Biochemist: The target is the YHS domain-containing protein from Algisphaera agarilytica: MTAPQALSQADGNVDKNGVAIKGYDPVAYFPDHGGEATKGKKDITAEYNGAVYRFASEANRDVFLSDPEAYAPAYGGWCAYAMADGKPVTVDPKRFEVHDGRLFLFYRDWFTDTLKPWQKDRDTLRDRADRAWSEIVEESEG

The starting minibinder is: DDREEAIRRTDAKIRYFRNQMRKTRRLARQAERSGEDAGEFEFLYRLFRDYYHDRRAERARLAQ

Predicted structure:
């Protein structure tokens, strides 16, 4: 069987306009920059790896532009817990964890919260998610 | 009382997860028929099924 159709365009979790993290500011999640999920403004943007990021301030955009890899979410912004199973699953941008300098986002709905099982087995799940994501990116390059 | 409120909250969650299971199964089947990747819906179905079973066990304990 040929590989299933690669994730179209960028491998990341973006909306129809290419906007990542449903418009939330990737820098604001980090403790040194607020430590809170914060909506970005439509007119303060930067592009990285095919995704459009919005920022709550020009200062945050400048921080991002100085080192985009440090602030972009892991796994293209897909749910970290689901990525341990190799599945790109959307997220609630208000449900996150910054750990070891990396931003992780999680699926959450009214009664479910994938951050909780992630935290119970973080090292194992992260290693699996890292491998799964690397495989997805490699296959999409074909 | 506190027990009856806990039962009401648990019953609401059971209904929610049952509905989400039906929805995600339907979406997975639609994706398969269209030749699209059903993986997200299959993952979510399993997630909701696990939560559903946990809440059913909780409901049984509350009924004792």
């Amino acid at each position: 069987m040929t590989a299933p159709q690669a994730l179209s365009q960028a491998d990341g979790n973006v909306d129809k306009n290419g906007v990542a993290i449903k418009g939330y500011d990737p820098v604001a999640y980090f403790p040194d920059h607020g430590g809170e999920a914060t909506k970005g403004k439509k007119d303060i943007t930067a592009e990285y790896n095919g995704a459009v990021y919005r920022f709550a301030s020009e200062a945050n955009r400048d921080v991002f532009l100085s080192d985009p890899e440090a602030y972009a979410p892991a796994y293209g912004g897909w749910c970290a817990y689901a990525m341990a199973d190799g599945k790109p699953v959307t997220v609630d941008p208000k449900r996150f964890e910054v750990h070891d300098g990396r931003l992780f986002l999680f699926y959450r709905d009214w009664f479910t919260d994938t951050l909780k099982p992630w935290q119970k087995d973080r090292d194992t799940l992260r290693d699996r998610a890292d491998r799964a994501w690397s495989e997805i990116v490699e296959e999409s390059e074909g | 009382d506190d027990r009856e409120e806990a039962i009401r909250r648990t019953d609401a969650k059971i209904r929610y997860f049952r509905n989400q299971m039906r929805k995600t199964r339907r979406l997975a089947r639609q994706a398969e028929r269209s030749g699209e990747d059903a993986g997200e819906f299959e993952f979510l179905y399993r997630l909701f099924r696990d939560y559903y079973h946990d809440r059913r066990a909780e409901r049984a304990r509350l009924a004792q």

Structural biologist: All structures and binding outcomes here are computed predictions, not measurements.

Biochemist: The first trial makes E5A and F17Y. Binder Ala5 replaces a glutamate with no lasting contact, and Phe17 rests against target Phe111 and Thr112. Is the pair deleterious to binding?

Structural biologist: No, it is predicted to be advantageous, and this becomes the parent sequence. Binder Tyr17 hydrogen-bonds to target Thr112 and the Phe111 backbone, while Ala5 stays uninvolved. Those bonds may explain the gain, though neither mutation is isolated.

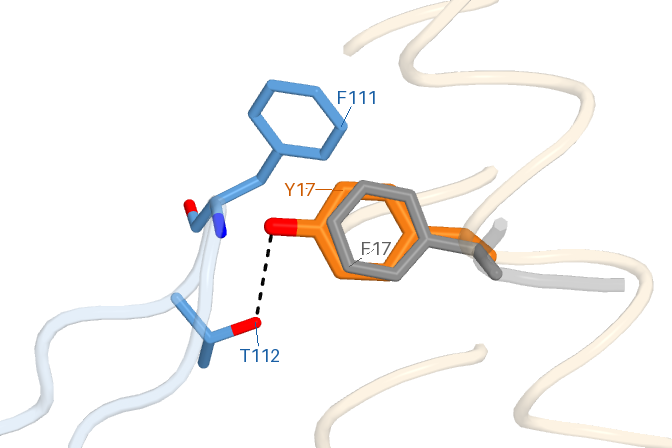
F17Y beside target Phe111 and Thr112, with the old side chain gray, the new orange and target residues blue. These views use one predicted model apiece and draw its polar contacts as dashes; the description keeps to bonds found in a majority of the models.

Biochemist: Binder Lys13 touches target Phe111, and Leu47 meets target Thr112. What do K13A and L47F mean for engagement?

Structural biologist: Probably much weaker engagement in the model. No reliable bound arrangement emerges, so contacts cannot tell us which mutation is responsible.

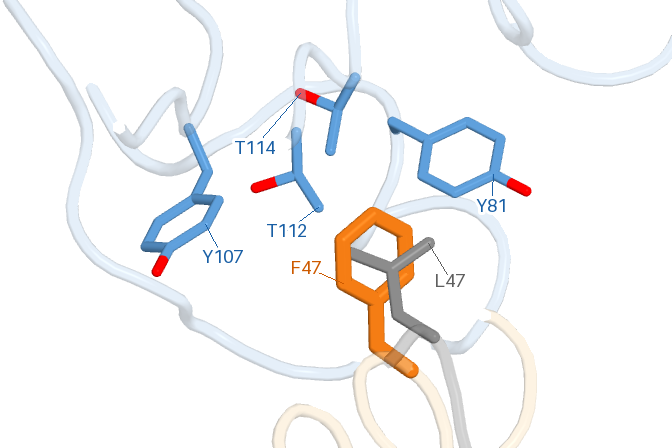
L47F near target Tyr107, Thr112 and Thr114.

Biochemist: Binder Glu40 contacts target Val89 and Thr90; Phe43 sits among target Tyr81, Ala82, Asp85, Lys87 and Val89; Phe48 meets target Tyr107 and Thr112. Rate E40I, F43M and F48Y for affinity.

Structural biologist: Strongly negative, by prediction. The binder's placement becomes uncertain, perhaps because several packing surfaces change together.

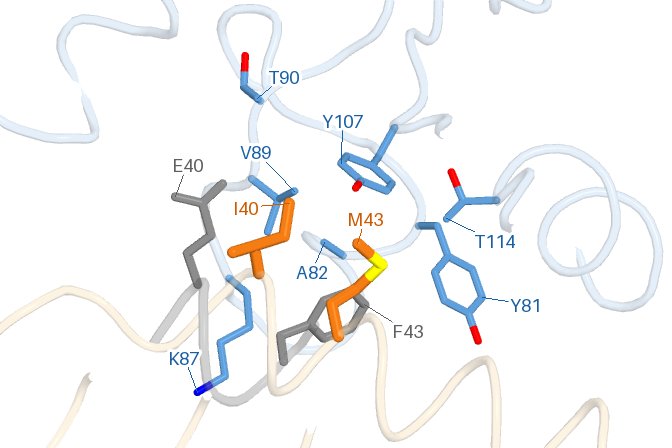
F43M and E40I near target Tyr81, Val89 and Thr90.

Biochemist: Binder Tyr17 lies against target Phe111, bonding to its backbone and to Thr112. How does Y17Q rate as a modification?

Structural biologist: Most likely beneficial for predicted binding, and it joins the parent sequence. Gln17 keeps both bonds without the ring packing, and binder Tyr51 gains one to the target's Asp113 backbone. Polar groups seem more useful at position 17 than aromatic bulk.

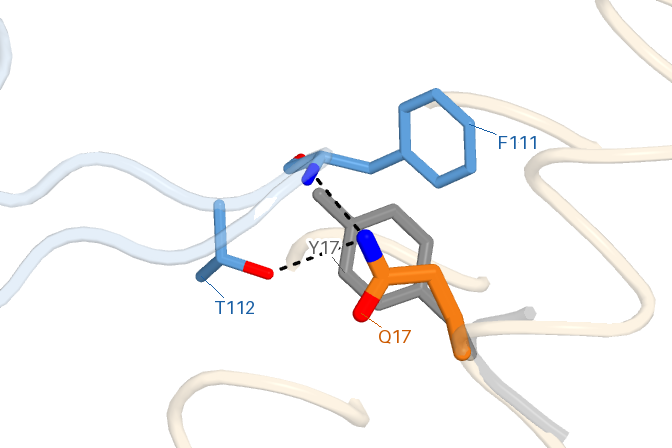
Y17Q beside target Phe111 and Thr112.

Biochemist: Binder Leu47 now nestles against target Tyr107, Thr112 and Thr114. Is L47N deleterious?

Structural biologist: Yes, severely, in a prediction that cannot place the binder reliably. A polar amide probably substitutes poorly for leucine against a ring and threonine methyl groups.

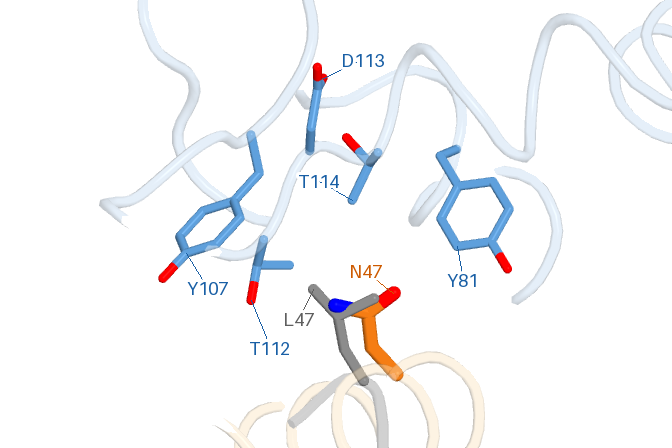
L47N near target Tyr107, Thr112 and Thr114.

Biochemist: Binder Gln20 only grazes target Asp109. Predict the consequence of Q20M.

Structural biologist: No real change in engagement is expected, so the parent sequence stays. Met20 finds no stable partner, suggesting that the glancing contact contributes little.

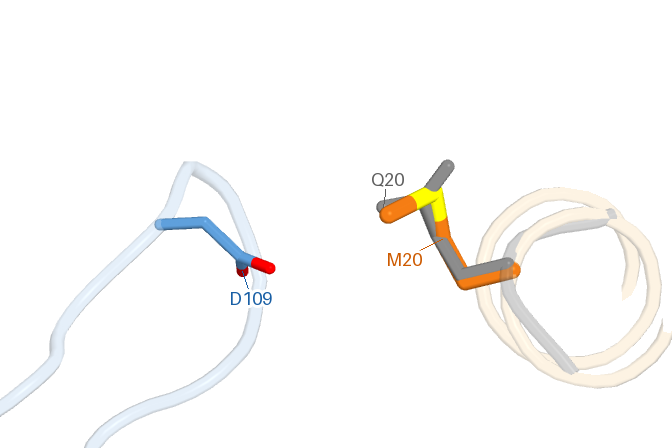
Q20M near target Asp109.

Biochemist: This trial combines G39A, F43Y and L47M. Binder Gly39 brushes target Lys87, Phe43 occupies the patch around target Tyr81, and Leu47 the one around target Tyr107. Positive, negative or null?

Structural biologist: Strongly negative for predicted affinity, with no dependable complex. Crowding is possible, but the mutations cannot be judged separately.

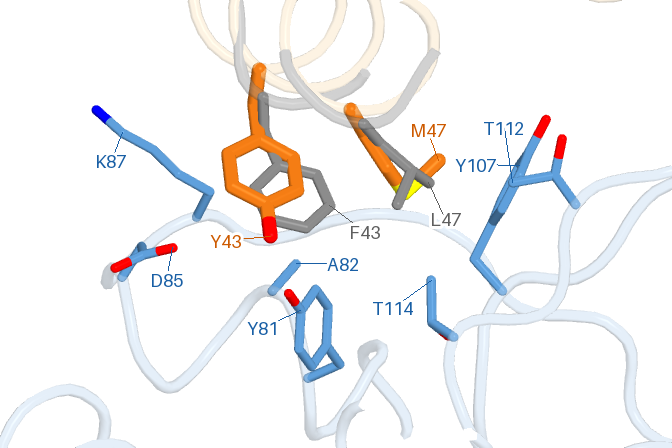
F43Y and L47M near target Tyr81, Asp85 and Tyr107.

Biochemist: How does Q20V rate, again replacing the binder glutamine that skims target Asp109?

Structural biologist: Very harmful to modelled binding. Val20 makes no lasting contact, binder Gln17 loses its bond to target Phe111, and Tyr51 its packing against target Asp113. Since methionine is tolerated, valine's beta branching may unsettle the helix.

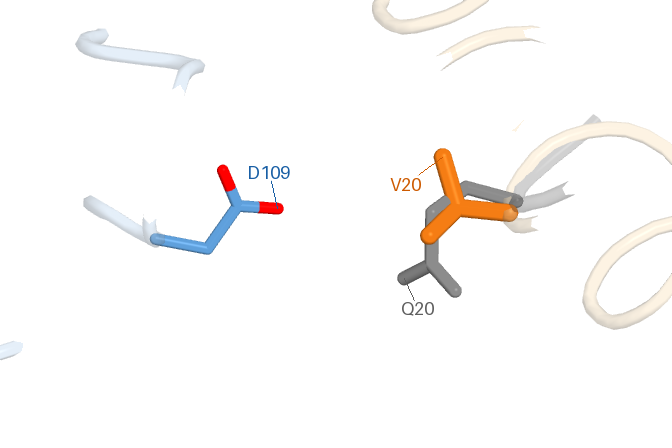
Q20V near target Asp109.

Biochemist: Binder Gln17 bonds to target Thr112 and the Phe111 backbone. Is Q17M deleterious?

Structural biologist: Yes, the predicted loss is large. Met17 touches both residues but bonds to neither, and packing thins elsewhere. With tyrosine also faring better than phenylalanine, albeit alongside E5A, this position appears to reward hydrogen bonding.

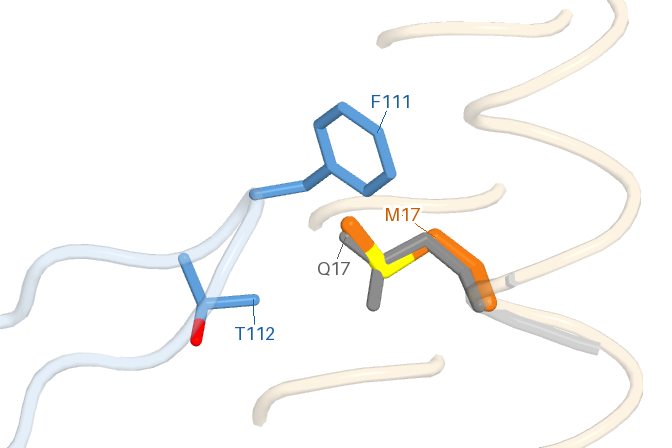
Q17M beside target Phe111 and Thr112.

Biochemist: Binder Leu44 leans on target Tyr107. What follows from L44H?

Structural biologist: Weaker engagement is predicted. His44 still reaches Tyr107, but other binder residues lose packing against target Val89, Tyr107 and Trp110. The polar ring may disturb the surrounding fit.

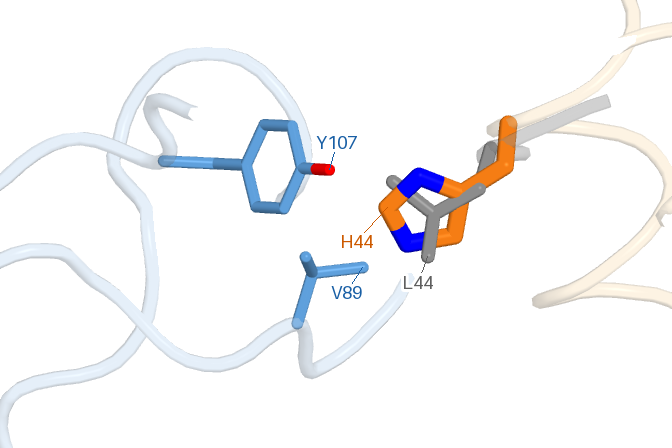
L44H near target Val89 and Tyr107.

Biochemist: Binder Gln17 bonds to target Phe111 and Thr112, while Phe48 covers target Tyr107 and Thr112. Rate Q17Y with F48H for affinity.

Structural biologist: Negative, the prediction suggests. Binder His48 hydrogen-bonds to target Asp109 and Thr112, but Tyr17 lacks glutamine's bond to Thr112. Undoing the earlier gain at position 17 may contribute; histidine's share is unclear.

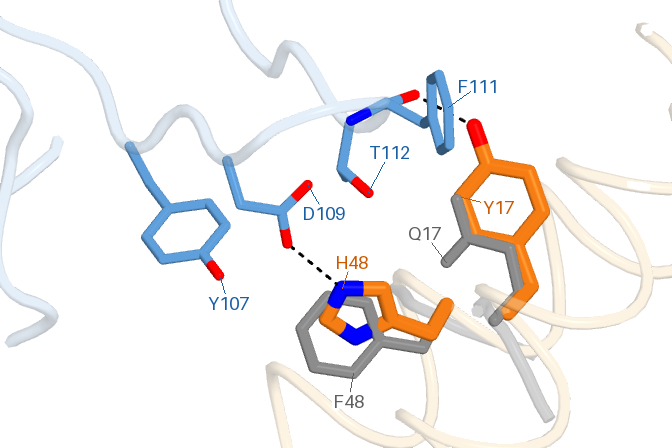
F48H and Q17Y near target Asp109, Phe111 and Thr112.

Biochemist: Binder Lys13 touches target Phe111, Glu40 target Val89, and Phe43 the target's Tyr81 patch. How do K13R, E40R and F43Y rate?

Structural biologist: Very harmful to computed binding. Arg13 keeps its contact, but Arg40 scarcely reaches target Pro88 and Val89, and Tyr43 loses target Tyr81. Binder Arg46's salt bridge to target Asp85 also disappears. The second helix probably sits less snugly.

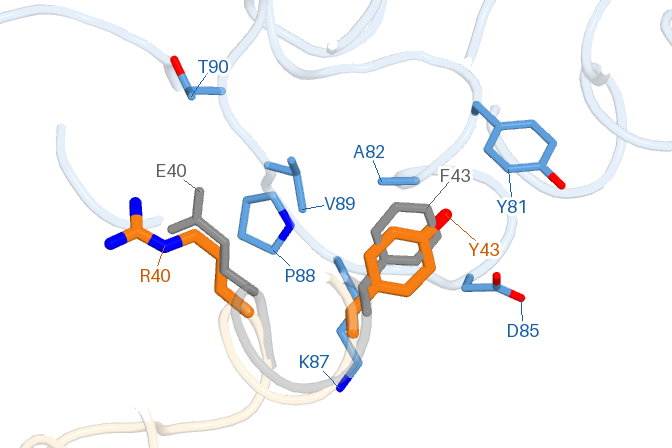
F43Y and E40R near target Tyr81, Asp85 and Val89.

Biochemist: Binder Glu40 meets target Val89, Arg46 pairs with target Asp85, and Tyr51 contacts target Thr112 and Asp113. Are E40R, R46H and Y51W deleterious together?

Structural biologist: Yes, they are predicted to be. Trp51 adds packing against target Phe111 but loses the Asp113 backbone bond, His46 drops the salt bridge, and Arg40 makes only glancing contacts. The larger ring apparently cannot repay those losses.

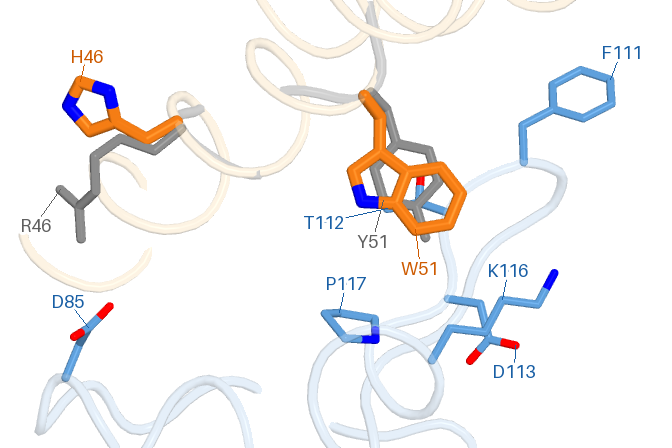
Y51W and R46H near target Asp85, Phe111 and Asp113.

Biochemist: Binder Ala12 just reaches target Phe111, Glu32 has no regular partner, and Phe48 lies against target Tyr107 and Thr112. Predict the consequence of A12V, E32R and F48H.

Structural biologist: Stronger engagement is expected, and all three enter the parent sequence. Val12 presses against target Phe111, His48 keeps target Thr112, and Arg32 stays uninvolved. Binder Glu40 regains a backbone bond to target Thr90, while Gln17 loses its bond to target Phe111. Valine's extra nonpolar surface may help, but no mutation earns individual credit.

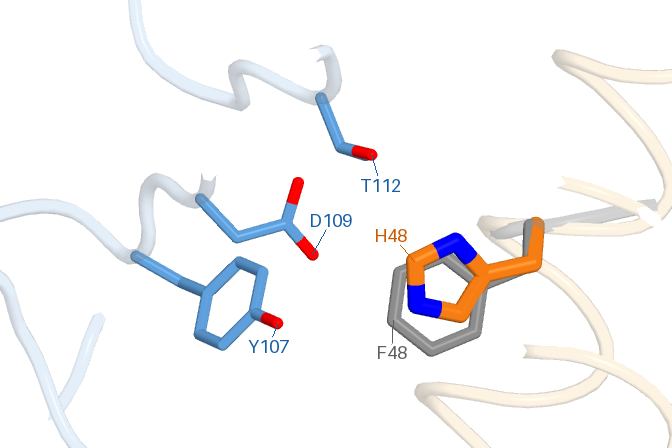
F48H near target Tyr107, Asp109 and Thr112.

Biochemist: Binder Phe43 still spans target Tyr81, Ala82, Asp85, Lys87 and Val89. Rate F43N for affinity.

Structural biologist: Most likely negative, as modelled. Of those partners Asn43 keeps only Lys87, adding a bond to the target's Pro88 backbone, and binder Arg46 loses its salt bridge. A small amide probably cannot replace the ring's broad coverage.

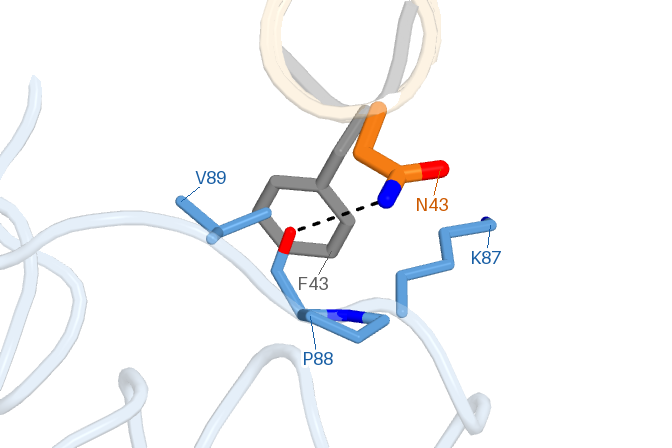
F43N near target Lys87, Pro88 and Val89, with the old binder overlaid on the new pose.

Biochemist: Binder Leu47 remains against target Tyr107, Thr112 and Thr114. How does L47Y rate?

Structural biologist: Very harmful to predicted binding. Tyr47 keeps those partners and bonds to target Thr112 and the Asp113 backbone, yet binder Gln17 and His48 lose their hold on Thr112. The bulky ring may win its bonds by displacing neighbors.

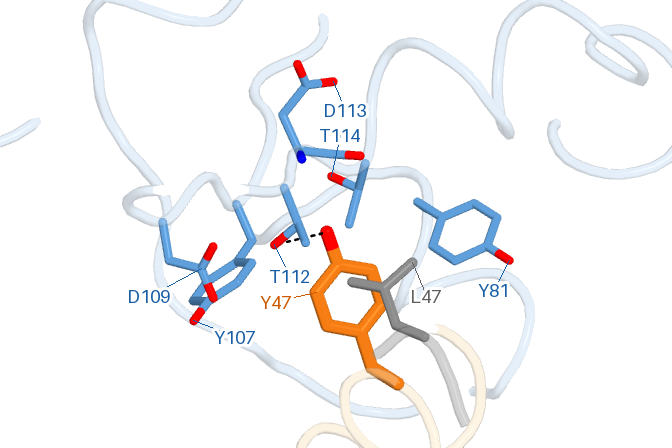
L47Y near target Tyr107, Thr112 and Asp113.

Biochemist: Starting from the same leucine contacts, is L47I deleterious?

Structural biologist: Yes, according to the prediction. Ile47 keeps both target threonines but loses Tyr107, and binder Glu40's bond to target Thr90 goes. These side chains are isomers, so shape seems to matter as well as hydrophobicity.

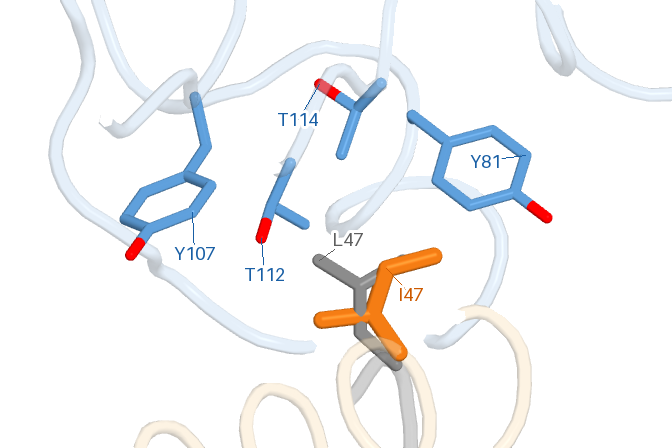
L47I near target Tyr107, Thr112 and Thr114.

Biochemist: Which design comes out best overall?

Structural biologist: The one carrying E5A, A12V, F17Q, E32R and F48H, predicted to be far better than the start, with a confidently modelled interface: DDREAAIRRTDVKIRYQRNQMRKTRRLARQARRSGEDAGEFEFLYRLHRDYYHDRRAERARLAQ

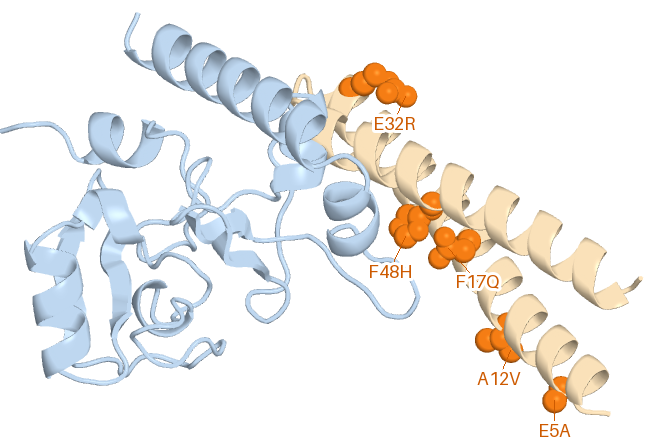
The final complex, with the target pale blue, the binder pale orange and side chains differing from the start as orange spheres.

Biochemist: What does this target want from a binder?

Structural biologist: The predictions favor two helices gripping the target's loop from Tyr107 to Thr114 and the patch around Tyr81. On the binder's first helix, Val12, Lys13 and Tyr16 surround target Phe111, with Tyr16 also bonding to target Asp109. Position 17 prefers a hydrogen-bonding side chain facing target Thr112, glutamine being the best tried.

On the second helix, they favor closely fitted nonpolar residues: phenylalanine at 43 and leucines at 44 and 47. His48 rests against target Thr112. Around them, binder Glu40, Tyr51 and Arg55 bond to the target's backbone and Arg46 pairs with target Asp85, though none of these is tested alone.

They disfavor polar replacements at binder positions 43, 44 and 47, rings or beta branching at 47, methionine at 17 and valine at 20. A new hydrogen bond appears to be a poor trade when it costs established contacts.